Shaping a minibinder against an OmpA family protein

An exposed aromatic ring surrounded by charged side chains poses a chemical problem: a binder must cover the greasy surface while accommodating the polar groups that it cuts off from water. The site considered here, on an OmpA family protein from unclassified Roseateles, offered such a mixture. All structures and binding outcomes were computational estimates, and none was measured.

The target sequence was: MKYLTRFLLPLLLLLLAACQQLPPAPSAAPPRWTEAQVQALRSLGFSSEDGEEWSLNLAASLLFDFDSERLKPQQMQQLEQVGRTLAGVGVPGLRIEGHSDNVGDADYNRRLSLRRAGSVAQALAAAGLQADKLPTQGFGSAKPIADNASESGRAQNRRVVLIAPSL

The starting binder, of 89 residues, was: MSEEENEKIYEAYPRLLKAIKEVDKKGIRDEEEIRRELRKAFGEPSEEAARYARRALEAMKKHPERKGLGKIPPELREAYFRALERLLR

Structure prediction before any mutation:
């Protein structure tokens, strides 16, 4: 009787240790955004539908004068702060998309939208994001988010989009 | 310049371009008739609205091809610009 209780206690501790180790570790899935990264993205005004890709729309009229790709000085400083904040929490980079309304020459608008995306990427790179992690695209009027028939819609389409893609 | 002022220049630009294209479709060569038709198409802006429209017109004059006027012959473009400058004074 004393020997049976002596073996059962070590076996029970082994079974408890095995049960505590039996729940599989979460799958070794690709890293998700950390809580600190999500908080930084939200605090900067980024939004996400799925928690994986985050985006921020910036009005072109806020960033640039009419028909210009030159950042206004105040907006350059704000973009540098965005870059510092995101670099500080380990966000690896952003995709930068330029967009226009449909008024004027389509090819020129595409090229201006690309140059605008480039100006934004340069401001972010000056602040700690790596330039090769800031790919740029210019879409001109190819991807409207509002109706180009109204001035309100055209104003919404004239934008630069910052995208933190899925990890 | 403020974002609000910048938006008013953006608003004036398509109005100017629309007015030019509407009149250009008519095939008018007479400069007095062009002037009358542009006044009808663009309307009577306030003094403030005219100021922003003049800024947009300056950009159109500098690079007409980039601003959607590349298919209009240069002499005809100049007639449109003269008429709009008078309208916006």
């Amino acid at each position: 009787m004393k020997y049976l209780t002596r073996f059962l206690l070590p076996l029970l501790l082994l079974l408890l240790a095995a049960c505590q180790q039996l729940p599989p570790a979460p799958s070794a899935a690709p890293p998700r955004w950390t809580e600190a990264q999500v908080q930084a993205l939200r605090s900067l005004g980024f939004s996400s539908e799925d928690g994986e890709e985050w985006s921020l729309n910036l009005a072109a009229s806020l960033l640039f004068d009419f028909d210009s790709e030159r950042l206004k000085p105040q907006q350059m400083q704000q973009l540098e702060q965005v870059g510092r904040t995101l670099a500080g929490v380990g966000v690896p980079g952003l995709r930068i998309e330029g967009h226009s309304d449909n008024v004027g020459d389509a090819d020129y608008n595409r090229r201006l939208s690309l140059r605008r995306a480039g100006s934004v990427a340069q401001a972010l790179a000056a602040a700690g994001l790596q330039a090769d992690k800031l790919p740029t695209q210019g879409f001109g009027s190819a991807k409207p988010i509002a109706d180009n028939a109204s001035e309100s819609g055209r104003a919404q389409n004239r934008r630069v989009v910052l995208i933190a893609p899925s990890l | 310049m403020s974002e609000e002022e910048n938006e008013k220049i953006y608003e004036a630009y398509p109005r100017l371009l629309k007015a030019i294209k509407e009149v250009d479709k008519k095939g008018i060569r007479d400069e007095e008739e062009i002037r009358r038709e542009l006044r009808k198409a663009f309307g009577e802006p306030s003094e403030e609205a005219a100021r922003y429209a003049r800024r947009a017109l300056e950009a159109m004059k500098k690079h007409p091809e980039r601003k959607g006027l590349g298919k209009i012959p240069p002499e005809l473009r100049e007639a449109y610009f003269r008429a709009l400058e008078r309208l916006l004074r």

The binder's first helix lay across the target's Ser61, Phe66 and Val103, while a binder loop met the target's Asp67, Asp105 and Tyr108. Each round made one substitution in the best design so far.

Taken on its own, the first substitution, Glu3Ala, appeared to favor predicted binding. This glutamate in the first helix had rested against the target's Ser61 and Leu62, and alanine retained the Leu62 contact. Removing a charge beside a hydrophobic residue may have helped, although the contacts did not establish a cause. Ala3 was carried forward.

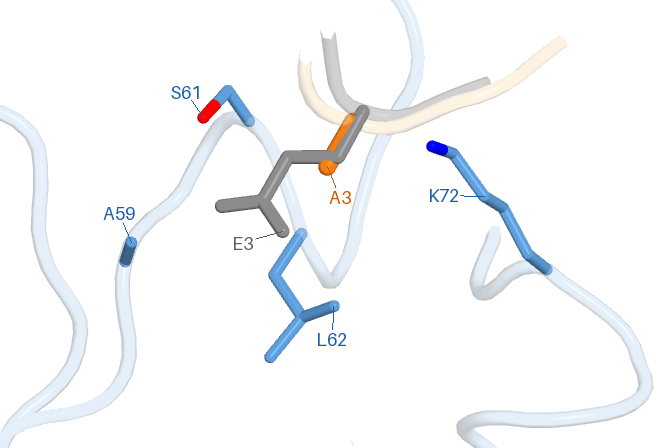
Glu3Ala near the target's Ser61 and Leu62, with the old side chain in gray, the new one in orange and target residues in blue. In every panel, a dashed line is a polar contact in that particular model; only those that persist from model to model count as bonds in the text.

The result for Lys67His, in the binder's loop, was likely better binding. Lysine had formed a salt bridge with the target's Asp67, whereas histidine only grazed Asp67, Gly104 and Asp105. The salt bridge was evidently dispensable, but the contacts did not explain the gain. His67 was kept.

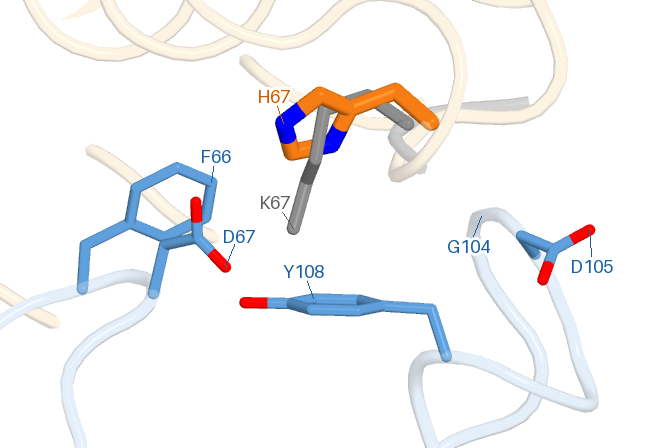
Lys67His beside the target's Asp67, Gly104 and Asp105.

The Ala49Glu variant was predicted to bind about as well as the best design so far. Neither side chain at this position in the third helix made lasting contact with the target, so the added charge had no partner there. Alanine stayed.

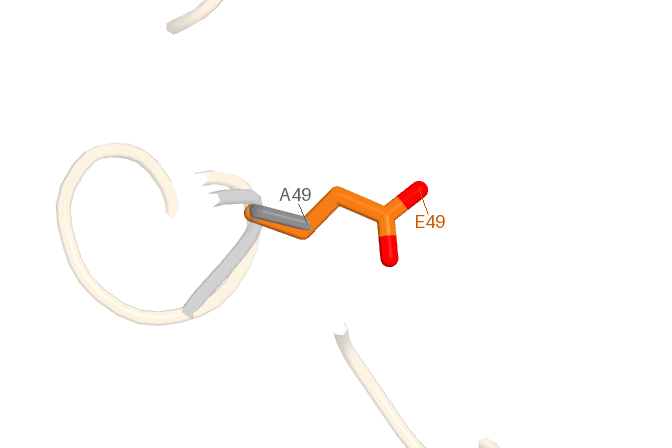
Ala49Glu, with no target residue near enough to be drawn.

Computed binding after Arg86Glu remained comparable. This position in the fourth helix also lay off the interface, which probably explained why even a charge reversal was tolerated. The substitution was not adopted.

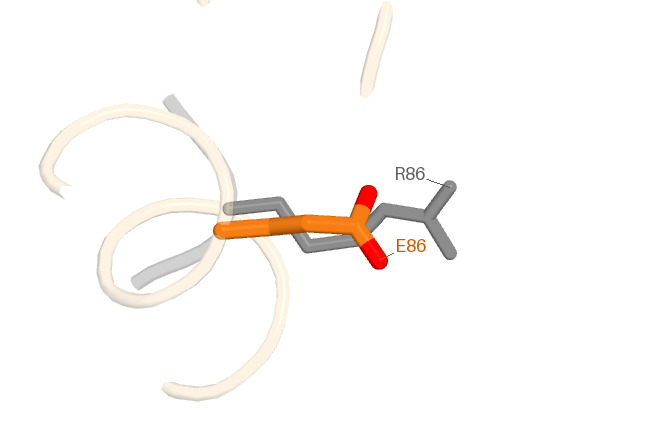
Arg86Glu, with no target residue within drawing range.

Tyr10Glu, in the first helix, preserved predicted binding. Tyrosine had lain against the target's Phe66 and Arg158 and hydrogen-bonded to Arg116. Glutamate lost that bond and approached the like-charged Asp101, but it kept both packing partners and formed a salt bridge with Arg158. One polar interaction seemed to compensate for another, and tyrosine was retained.

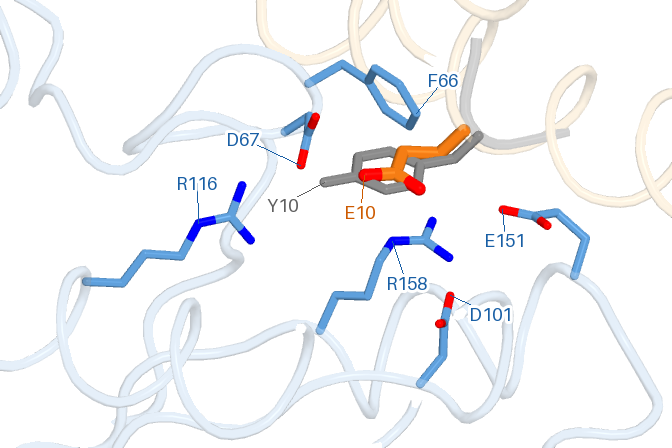
Tyr10Glu among the target's Phe66, Asp101, Arg116 and Arg158.

At the same position, Tyr10Arg appeared to disfavor binding strongly in the models. Arginine still touched the target's Phe66 and Arg158, but it lost the hydrogen bond and brought a positive charge close to both Arg116 and Arg158. The binder's Asn6 also lost its bonds to the backbone of the target's Ser61 and Phe64, suggesting that repulsion had disturbed the helix's seating. The variant was discarded.

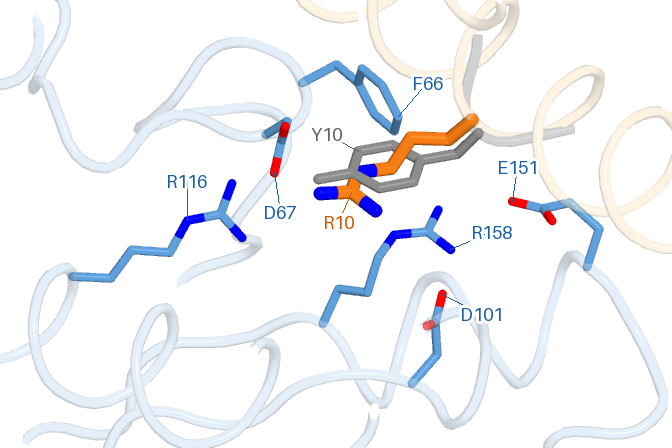
Tyr10Arg near the target's Phe66, Arg116 and Arg158.

For Tyr13Trp, one helical turn farther along, the prediction was much worse binding. Both rings contacted the target's Phe66 and Val103, so no lost partner accounted for the drop. The larger indole may have fitted this hydrophobic patch poorly. Tyr13 remained.

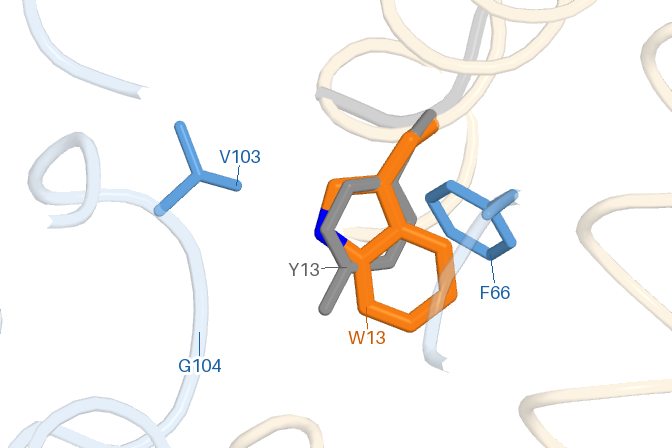
Tyr13Trp against the target's Phe66 and Val103.

The His67Asn variant was expected to bind far more weakly than the best design so far. Asparagine still brushed the target's Gly104 and Asp105 but lost histidine's light touch on Asp67, which now formed a salt bridge with the binder's Arg66. These modest changes did not explain so large a penalty. Histidine was retained.

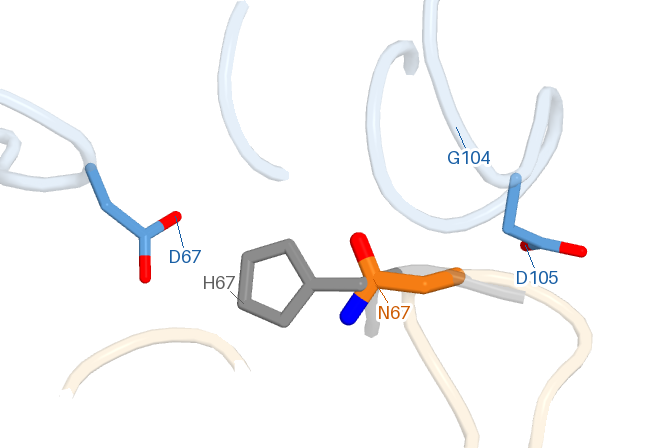
His67Asn near the target's Asp67, Gly104 and Asp105.

Modelled binding after Arg66Phe, at the neighboring loop position, was about the same. Phenylalanine gave up arginine's hydrogen bond to the target's Tyr108 but still lay against that ring and kept the backbone-to-backbone hydrogen bond with Asp105. A positive charge therefore seemed unnecessary here. With no gain, arginine stayed.

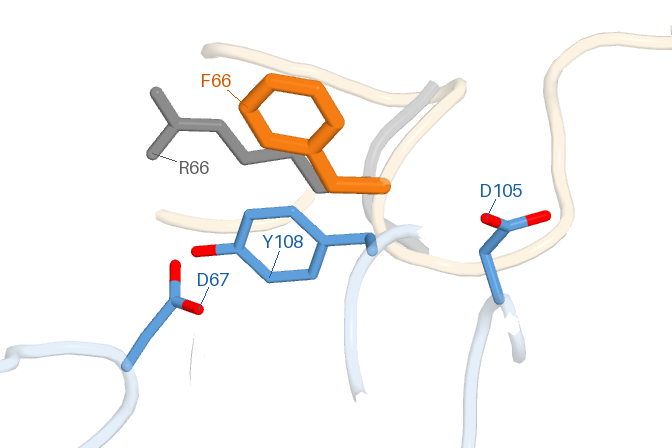
Arg66Phe beside the target's Asp105 and Tyr108.

Ala3Arg left predicted binding essentially unchanged. Alanine by now only skimmed the target's Ser61, Leu62 and Lys72, while arginine settled against Ser61 and Leu62. Added contact thus brought no benefit, and the tolerance of a long side chain suggested that glutamate's earlier drawback had not simply been size. Ala3 stayed.

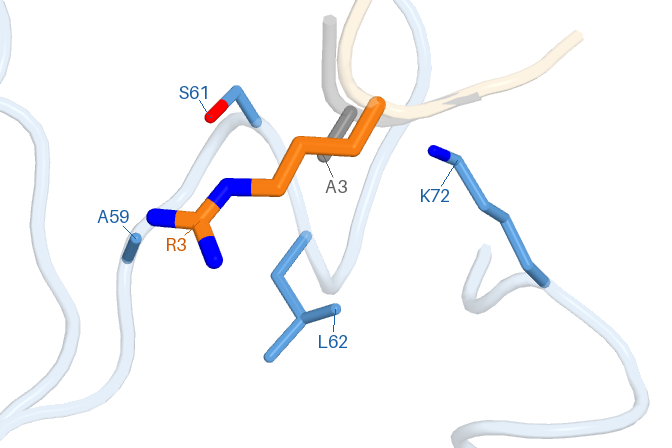
Ala3Arg near the target's Ser61, Leu62 and Lys72.

Considered alone, Pro14Ala appeared to favor computed binding. Both residues touched the target's Val103, but elsewhere the binder's Asn6 and the backbone of its Met1 gained hydrogen bonds to the target's Asp65. Proline lacks the amide hydrogen that a regular helix uses, so alanine may have let the first helix sit better. Ala14 was carried forward.

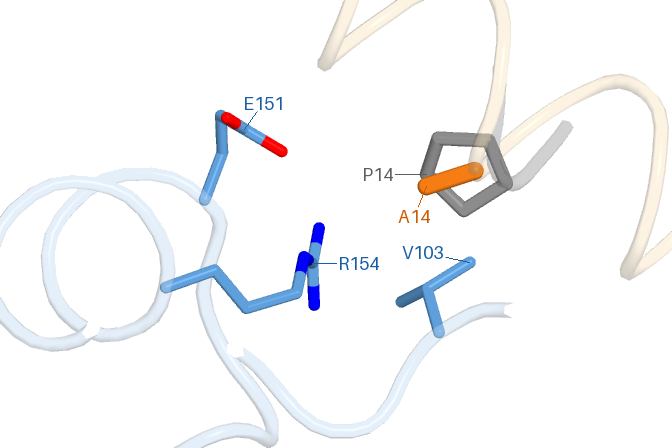
Pro14Ala beside the target's Val103.

The verdict on Met1Gln was likely no change in binding. Methionine, at the binder's amino terminus, had used its backbone to hydrogen-bond with the target's Asp65 and Lys72. Glutamine kept the Lys72 bond and simply rested against Asp65, suggesting that the side chain mattered little. Met1 was retained.

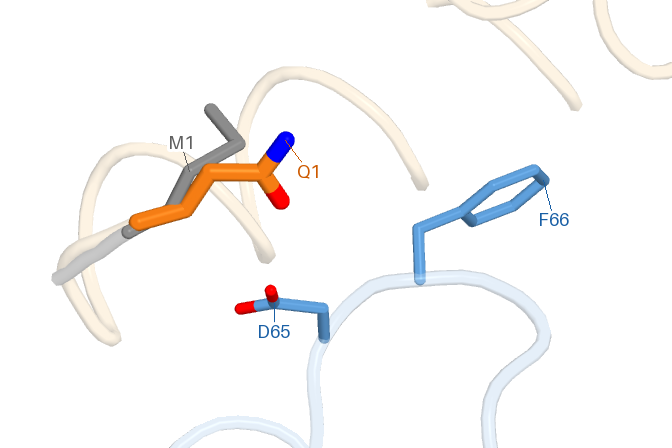
Met1Gln near the target's Asp65 and Phe66.

The Arg66Val variant was predicted to bind more weakly than the best design so far. Valine still touched the target's Tyr108 but lost the hydrogen bond to it, as well as the backbone bond to Asp105. Because phenylalanine had given up the Tyr108 bond without penalty, the backbone bond was the likelier cause. A residue branched so close to the main chain may have altered the loop's shape. Arginine remained.

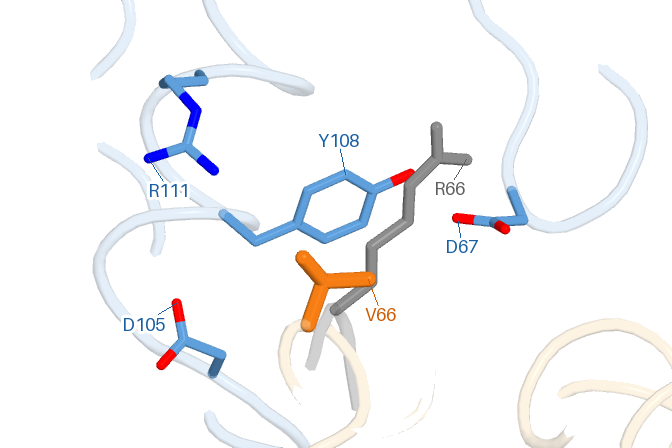
Arg66Val beside the target's Asp105 and Tyr108.

Computed binding after Tyr10Ile deteriorated sharply. Isoleucine touched the target's Arg158 but lost both the Phe66 contact and the Arg116 hydrogen bond, and the binder's Met1 lost its bond to the target's Asp65. Unlike glutamate, it offered the arginines no polar partner in return. It was not kept.

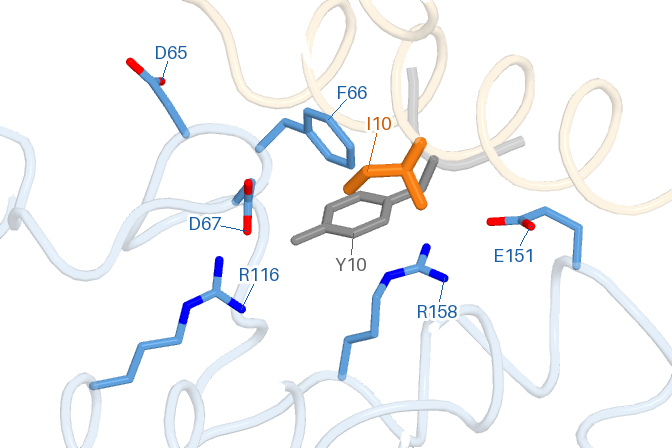
Tyr10Ile among the target's Phe66, Arg116 and Arg158.

Ser2Trp, near the binder's amino terminus, weakened predicted binding. Tryptophan pressed against the target's Lys72, which serine had scarcely reached. However, the binder's Met1 lost its backbone bonds to the target's Asp65 and Lys72, and Asn6 lost its bond to Asp65. The bulky ring had probably displaced the terminus, and serine was retained.

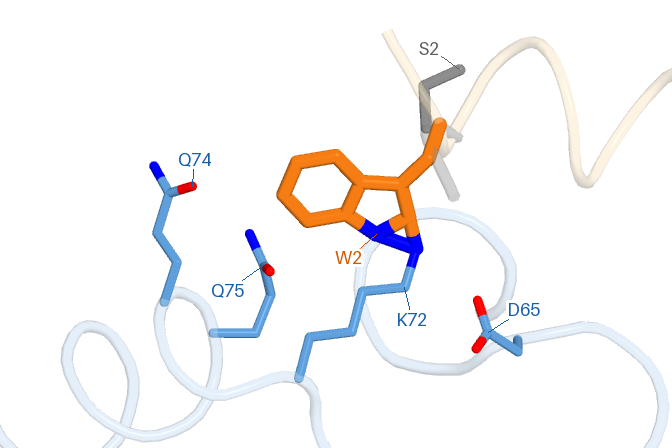
Ser2Trp near the target's Asp65 and Lys72.

Glu65Lys, in the binder's loop, appeared neutral for modelled binding. Both residues made only glancing contact with the target's Asp105, so the reversed charge produced no salt bridge. The binder's His67 gained a hydrogen bond to the target's Asp67, with no evident benefit. Glutamate stayed.

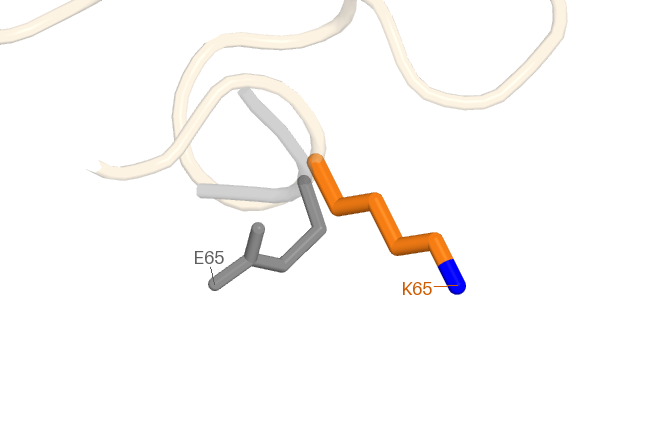
Glu65Lys, with no target residue close enough to appear.

The outcome of Tyr10Trp was likely worse binding. Tryptophan preserved the contacts with the target's Phe66 and Arg158 but lost the hydrogen bond to Arg116. Its indole cannot accept a hydrogen bond as a tyrosine hydroxyl can, so aromatic packing alone seemed insufficient. Tyrosine was kept.

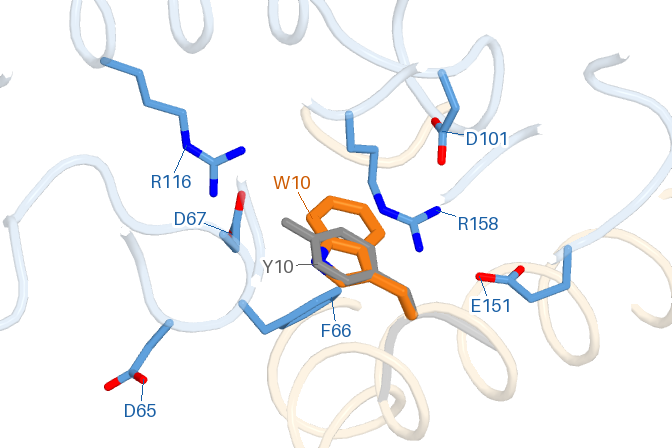
Tyr10Trp among the target's Phe66, Arg116 and Arg158.

The best design overall combined Glu3Ala, Pro14Ala and Lys67His. Its interface was modelled with confidence, and its predicted binding was far better than that of the starting design.

Its sequence was: MSAEENEKIYEAYARLLKAIKEVDKKGIRDEEEIRRELRKAFGEPSEEAARYARRALEAMKKHPERHGLGKIPPELREAYFRALERLLR

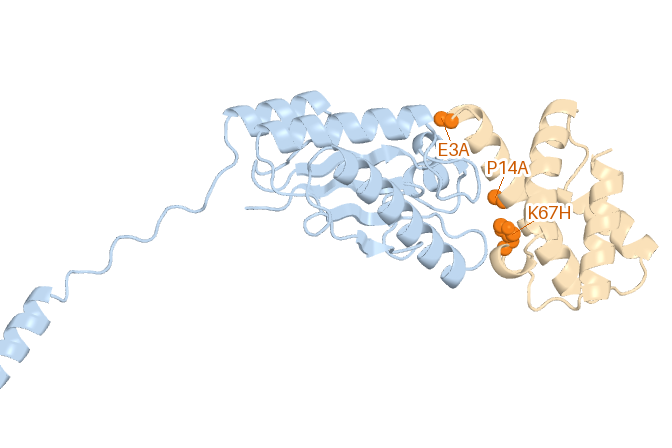
The final complex, with the target in pale blue, the binder in pale orange and the side chains that differ from the start as orange spheres.

The predictions favored a first helix that combined hydrophobic cover with polar partners. The binder's Ile9, Tyr10 and Tyr13, joined by Ala59 from its third helix, covered the target's Phe66, while Tyr13 and Ala14 met Val103. The binder's Asn6 bonded to the target's backbone and Asp65, and Glu7 paired with the target's Arg158, although neither binder residue was varied. Position 10 did best with an oxygen-bearing side chain, tyrosine or glutamate, that could both touch Phe66 and engage a target arginine. Alanine was preferred to glutamate at position 3 and to proline at 14.

In the binder's loop, the models favored histidine at 67 and either arginine or phenylalanine at 66, which lay against the target's Tyr108 while preserving the backbone bond to Asp105. They argued against arginine, isoleucine or tryptophan at 10, tryptophan at 2 or 13, valine at 66 and asparagine at 67. Charge changes at the margin of the interface or beyond it, at positions 49, 65 and 86, offered no predicted advantage.